Designing a minibinder against a bacterial PC4-like protein

The target is a protein from Posidoniimonas corsicana containing a transcriptional coactivator p15 (PC4) C-terminal domain. The site combines a stretch of strand and loop with the face of a nearby helix, and the 80-residue minibinder meets it mainly through its third and fourth helices.

Target sequence: MTNSTTKNAPVDRVRLGRISAAIWKQTAGDGKTFYNFTIERSYKDEAGNYQSAASFSLGDALVVAKLANLVDTRIRKLMDAEYAASRSDEEYGDAE

Starting binder sequence: MSAEELARILRELLEKKEFEKMERVVDSADYNDLPKRYLKAYIRNLKEDEDFSEKEREEYKEQLVDMVYDAKEMNEALNN

The complexes described here are computer models, and every outcome is a prediction drawn from them, not a measurement. At the start, the binder's third helix reaches target Leu16, Arg18 and Ile19, along with Leu62 and Lys66 on the target helix. Its fourth helix runs past target Arg15 to Gly17 and also meets Lys66. Each step mutates the binder in the best design so far and is judged against that design.

What happens when Gln63→Asn shortens an amide in the fourth helix? Predicted affinity rises, and the mutation is carried forward. Gln63 lies against target Leu16 and hydrogen bonds to the backbone of target Arg15. Asn63 keeps the Leu16 contact but lacks the bond in this model. Elsewhere, binder Asn45 bonds to the target's Ile19 backbone, binder Asp49 meets Gly17, and binder Glu56 forms a salt bridge with Arg15. The shorter neutral side chain may let the surrounding residues settle against the target.

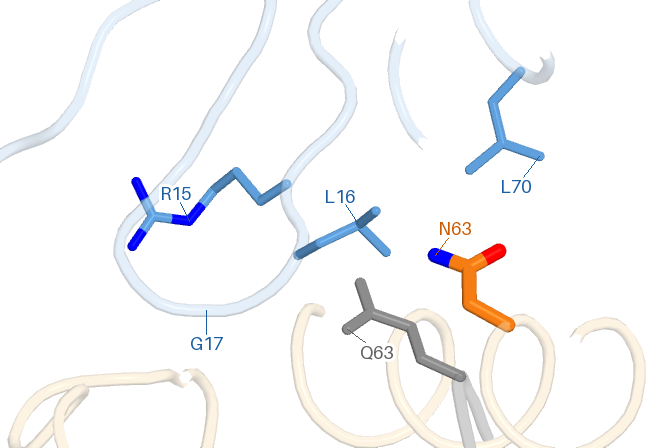
Gln63→Asn beside target Arg15, Leu16, Gly17 and Leu70, with the old side chain gray, the new one orange and target residues blue. In every panel, a dashed line is a polar contact in that particular model; the description keeps to bonds found in a majority of the models.

How does the design respond to Asp70→Gly, farther along that helix? It scores far below the best design so far. Asp70 forms a salt bridge with target Lys66, and with glycine the model cannot place the binder reliably. Losing the charge pair could be responsible, as could glycine's tendency to loosen a helix.

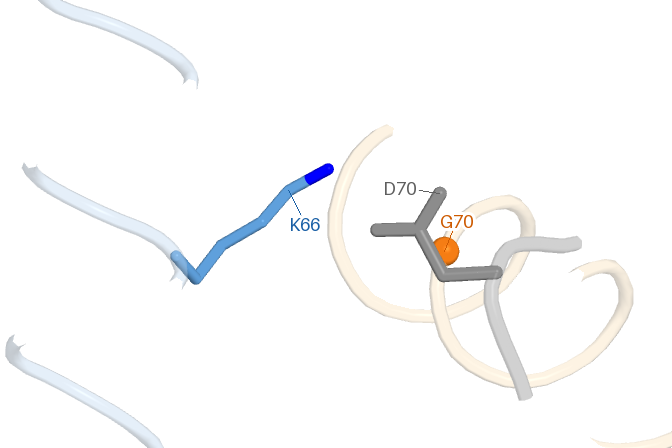
Asp70→Gly with target Lys66.

What does Asn45→Ser do in the third helix? The modelled interface improves, and serine is kept. Asn45 hydrogen bonds to the backbone of target Arg18 and Ile19 and rests against Ile19. Ser45 bonds to the backbone of Leu16 and Arg18, and its own main chain also bonds to that of Arg18. Binder Tyr60 gains contact with target Leu16. A small hydroxyl side chain probably lets the helix approach this loop closely while satisfying its exposed backbone groups.

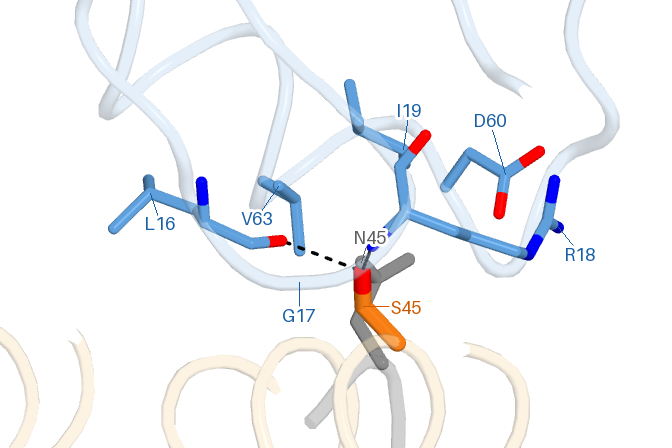
Asn45→Ser among target Leu16, Gly17, Arg18, Ile19, Asp60 and Val63.

What follows from Tyr38→Leu, which trades a ring for a branched chain? Predicted affinity falls sharply, so tyrosine stays. From the third helix, Tyr38 lies across both Leu62 and Lys66 of the target, whereas leucine reaches only Leu62. A lysine has a long hydrocarbon stem that can rest against an aromatic ring, and leucine seems unable to provide that surface here.

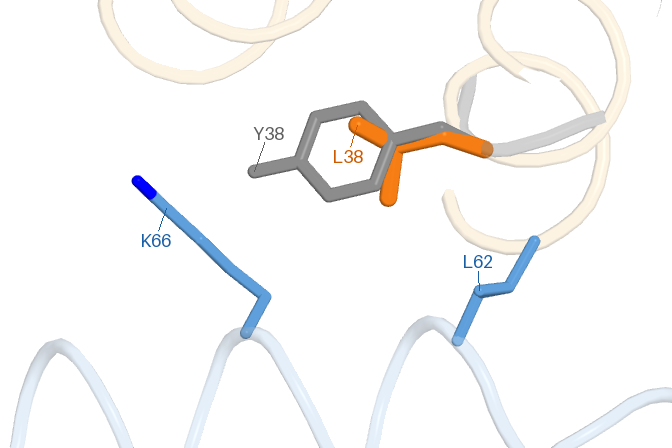
Tyr38→Leu facing target Leu62 and Lys66.

And Leu34→Thr, one turn earlier in the same helix? This is predicted to be harmful and is dropped. Leu34 sits against target Leu62, which the shorter, more polar threonine only grazes. Binder Glu48 also loses its salt bridge with target Arg18. Binder Asn63, which does bond to the target's Arg15 backbone in the best design so far, loses that bond. Poorer hydrophobic cover of Leu62 may shift the binder enough to affect these distant contacts.

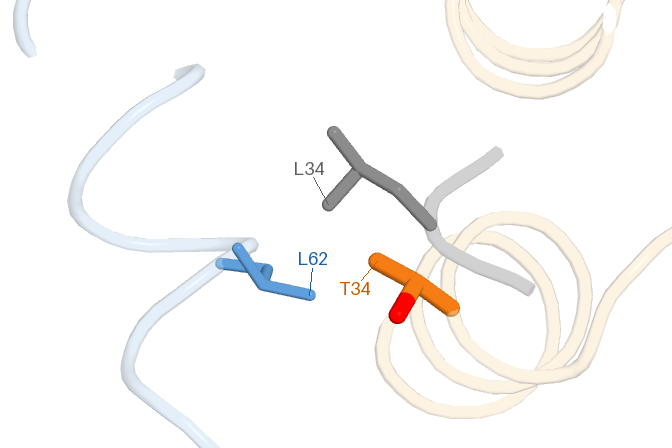
Leu34→Thr next to target Leu62.

What comes of putting a charge near target Arg15 with Asn63→Asp? The modelled interface deteriorates badly, and asparagine is retained. Asp63 keeps the contact with target Leu16 and trades the bond to the Arg15 backbone for a salt bridge with Arg15 and a bond to the Gly17 backbone. Binder Tyr42 also gains contact with Gly17. However, binder Ser45 loses its hydrogen bonds to target Leu16 and Arg18, and binder Glu48 ends up near the like-charged target Asp60. The new charge pair appears to draw the binder into a poorer overall fit.

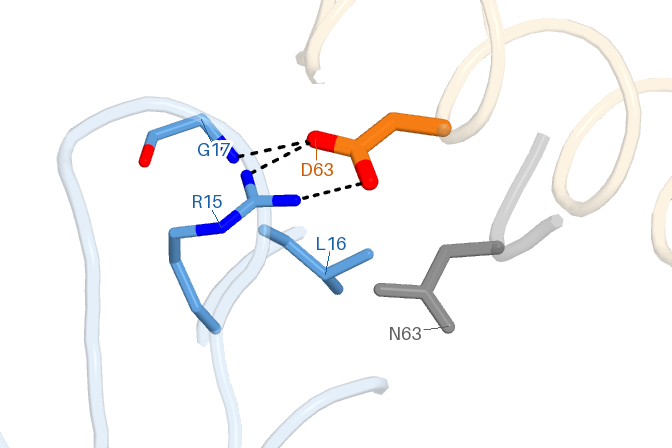
Asn63→Asp with target Arg15, Leu16 and Gly17.

Does Arg44→Met in the third helix make a difference? It is predicted to be harmless but brings no gain, so it is not kept. Arg44 only brushes target Gly59, and methionine makes no lasting contact. Neither side chain seems to contribute much to the interface.

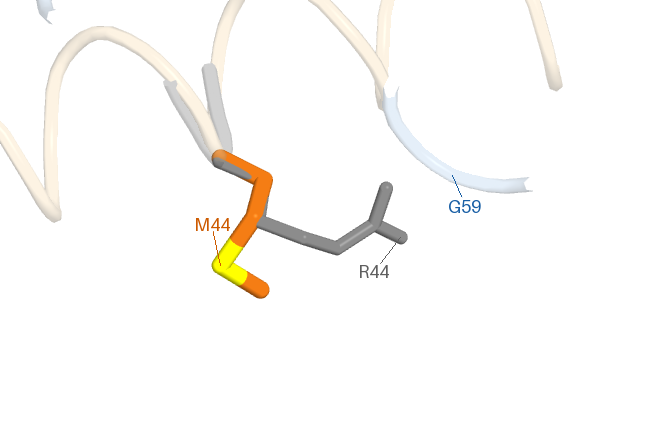
Arg44→Met near target Gly59.

What about Leu46→Thr, also in the third helix? Predicted affinity falls, and leucine stays. Both residues make only glancing contact with target Gly17, so direct contacts do not explain the result. Binder Tyr60 does lose touch with target Leu16. Leu46 may help support the binder's own helices, a job for which the smaller, beta-branched threonine is less suited.

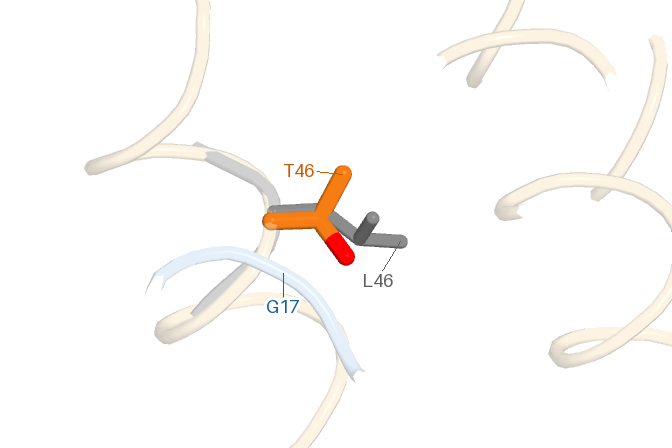
Leu46→Thr near target Gly17.

How does Glu50→Val fare in the loop between the third and fourth helices? It scores level with the best design so far, which is left unchanged. Glu50 is at the edge of contact with target Lys44, and valine has no consistent partner. Although glutamate and lysine carry opposite charges, they seem too loosely associated here to matter.

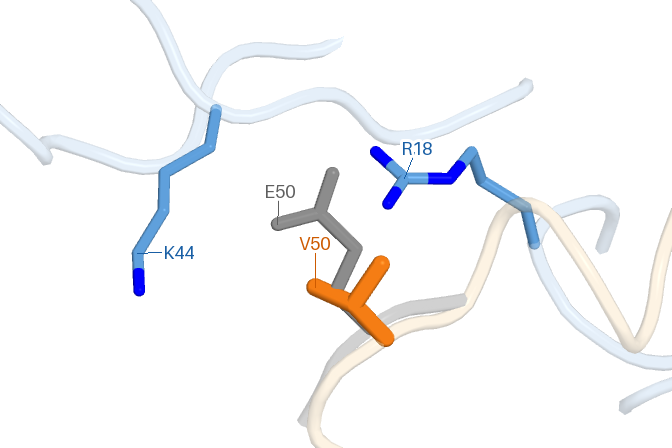
Glu50→Val with target Arg18 and Lys44.

What is the effect of reversing a charge in the fourth helix with Glu56→Arg? The mutation is predicted to be helpful and is carried forward. Glu56 lies against target Arg15 and forms a salt bridge with it. Arg56 keeps the contact but places positive charge next to positive charge, while binder Asp51 gains contact with target Tyr50. Arginines can stack their flat ends together, and the new loop contact may help, but the contacts offer no clear explanation for the gain.

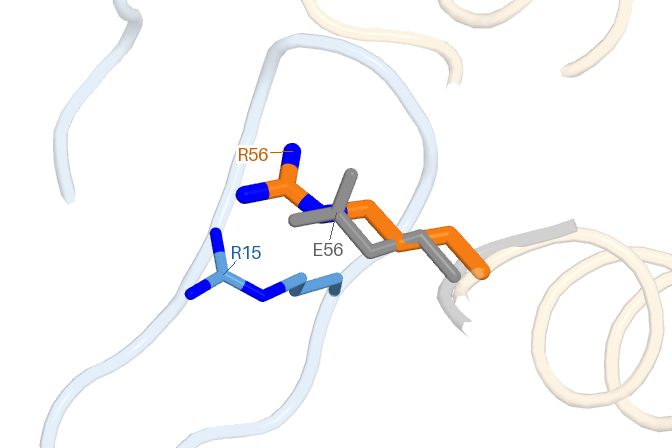
Glu56→Arg alongside target Arg15.

What happens when Ser45→Tyr brings a ring to the target's loop? The design scores far lower, and serine remains. Ser45 hydrogen bonds to the backbone of target Leu16 and Arg18, but with tyrosine no dependable binding arrangement emerges. The ring is probably too bulky for a spot where the two backbones come so close.

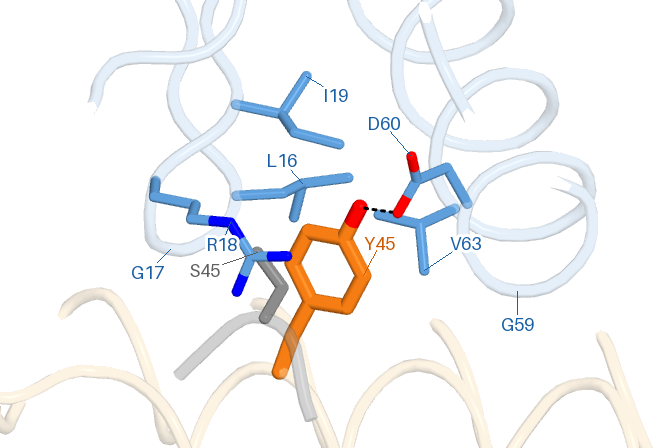
Ser45→Tyr amid target Leu16 to Ile19, Gly59, Asp60 and Val63.

How does Met67→Glu play out opposite target Lys66? Predicted affinity falls steeply, so methionine is kept. Met67 rests against that lysine from the fourth helix, and Glu67 forms a salt bridge with it instead. Binder Arg37 gains contact with target Leu62 and binder Arg44 bonds to the target's Gly59 backbone, but binder Glu59 and Tyr60 lose hold of target Arg15. With binder Asp66 and Asp70 already pairing with the lysine's charge, nonpolar cover is probably worth more here than another acid.

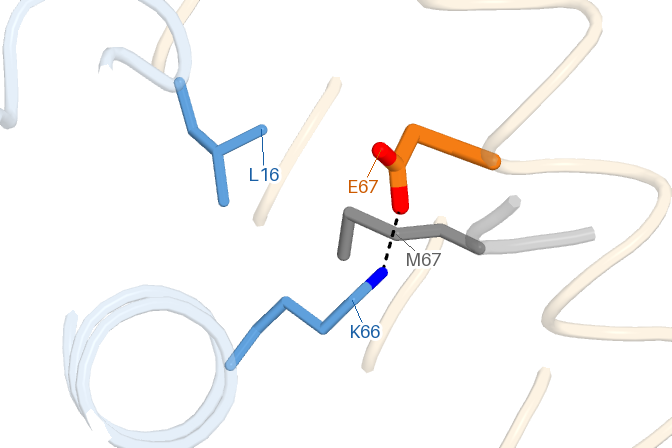
Met67→Glu with target Leu16 and Lys66.

What does the long, flexible side chain of Tyr38→Met bring? The modelled interface deteriorates, though less severely than it did with leucine, and tyrosine stays. Methionine touches target Leu62 but misses Lys66. A new backbone hydrogen bond from binder Glu50 to target Tyr50 does not make up the difference. Both replacements lose Lys66, which suggests that the ring's value lies in spanning the two target residues.

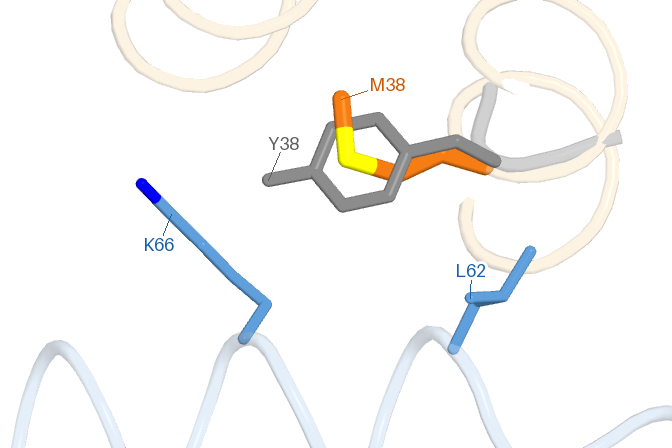
Tyr38→Met facing target Leu62 and Lys66.

Does it matter if Glu59→Asp shortens an acid in the fourth helix? Predicted affinity holds steady, and the mutation is not adopted. Glu59 touches target Arg15 and bonds to its backbone, while aspartate makes no stable contact. Binder Glu50 again gains a backbone bond to target Tyr50. Either that compensates, or the Glu59 contacts add little.

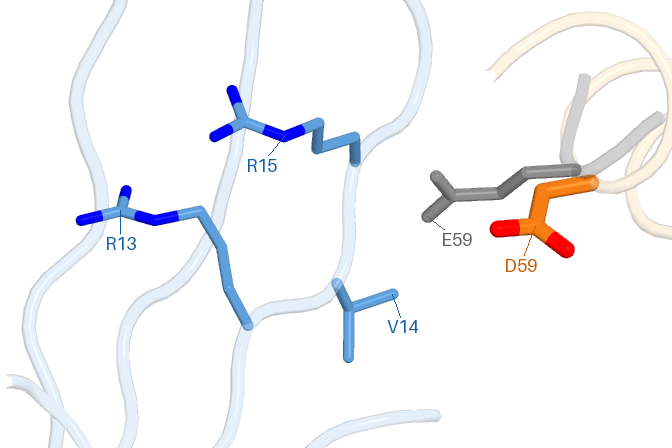
Glu59→Asp beside target Arg13, Val14 and Arg15.

What results from Ser45→Asn, which restores the starting residue now that Arg56 is present? It scores below the best design so far, so serine stays. Asn45 keeps the main-chain bond with target Arg18 and touches Ile19, but lacks serine's other bonds to the Leu16 and Arg18 backbone. Binder Glu48 also fits less closely against Arg18. Serine has now outscored asparagine in two settings, consistent with a tight, polar space.

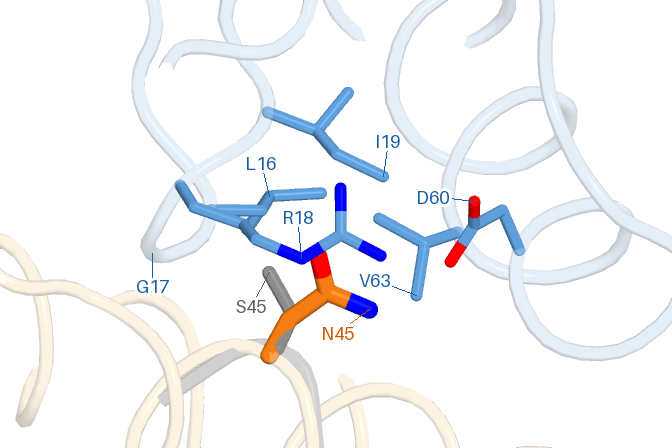
Ser45→Asn among target Leu16, Gly17, Arg18, Ile19, Asp60 and Val63.

How does Tyr60→Asn, removing a ring from the fourth helix, turn out? It is predicted to be harmless, with no gain to carry forward. Tyr60 lies against target Arg15 and Gly17 and bonds to the Gly17 backbone, and asparagine keeps none of this. Binder Asp51 also loses target Tyr50, and binder Glu59 loses Arg15. The contacts do not explain why so much can go at no evident cost.

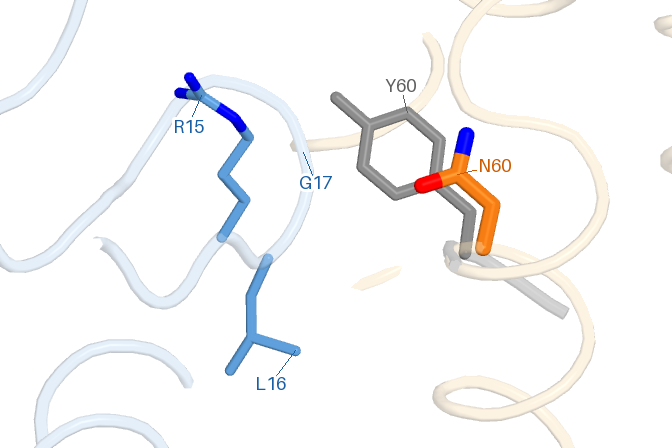
Tyr60→Asn with target Arg15, Leu16 and Gly17.

What does Glu50→Ala do in the binder's loop? The design scores about the same, and glutamate remains. Glu50 only skims target Lys44 and Tyr50, whereas alanine nestles against Lys44 and bonds to Tyr50 through its backbone. With valine also neutral, this position appears tolerant, and its added contacts seem to count for little.

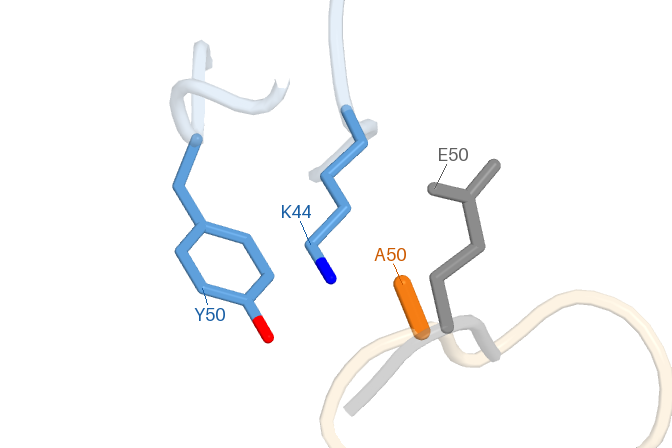
Glu50→Ala near target Lys44 and Tyr50.

And what of Glu48→Asp at the end of the third helix? Predicted affinity is essentially unchanged, so the best design so far stands. Glu48 lies along target Arg18 and forms a salt bridge with it, while the shorter aspartate hardly reaches it. Binder Glu50 gains a backbone bond to target Tyr50. The salt bridge seems dispensable, unless that new bond offsets its loss.

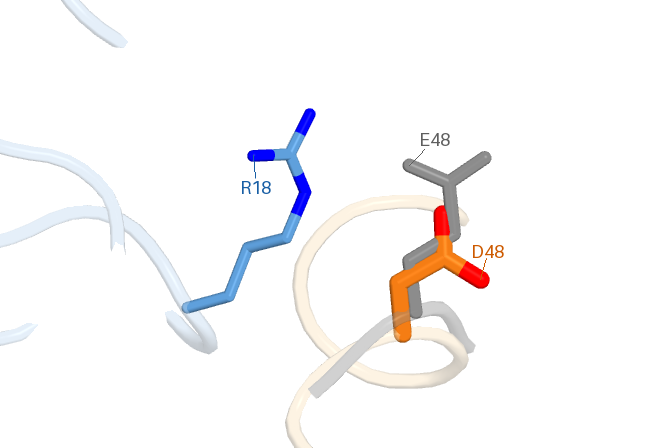
Glu48→Asp next to target Arg18.

The best design overall carries Asn45→Ser/Glu56→Arg/Gln63→Asn. It scores far above the starting design, and its interface is predicted with confidence.

Final binder sequence: MSAEELARILRELLEKKEFEKMERVVDSADYNDLPKRYLKAYIRSLKEDEDFSEKRREEYKENLVDMVYDAKEMNEALNN

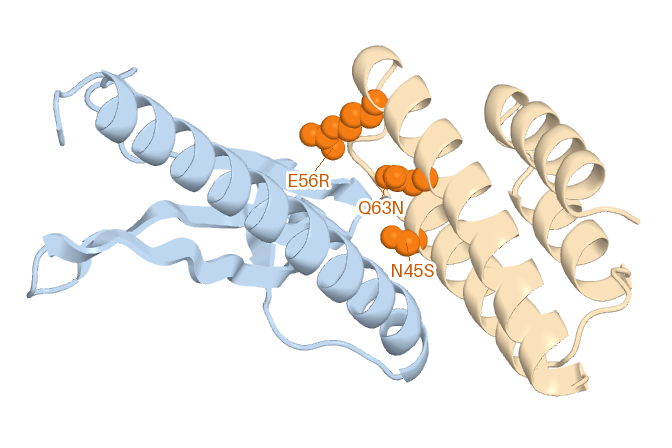
The whole final complex, with the target pale blue, the binder pale orange and side chains that differ from the start shown as orange spheres.

What, then, does this target want from a binder? Along the target's Arg15 to Arg18 stretch, the predictions favor compact, neutral, polar side chains that can bond to backbone: serine at binder position 45 and asparagine at 63. At binder position 56 they prefer arginine to glutamate, for reasons that remain unclear. On the target helix, they favor covering Leu62 and Lys66 with binder Leu34, the ring of Tyr38 and the nonpolar chain of Met67, while Asp70 pairs with the lysine's charge. Binder Leu46 is also worth keeping, perhaps for internal support.

The predictions argue against bulk at binder position 45, glycine at 70, threonine at 34 or 46, and leucine or methionine at 38. They also disfavor acids at 63 and 67, even though each makes a salt bridge. Binder positions 44, 48, 50, 59 and 60 tolerate the individual mutations tried, making them the likeliest places to vary the sequence without lowering predicted affinity.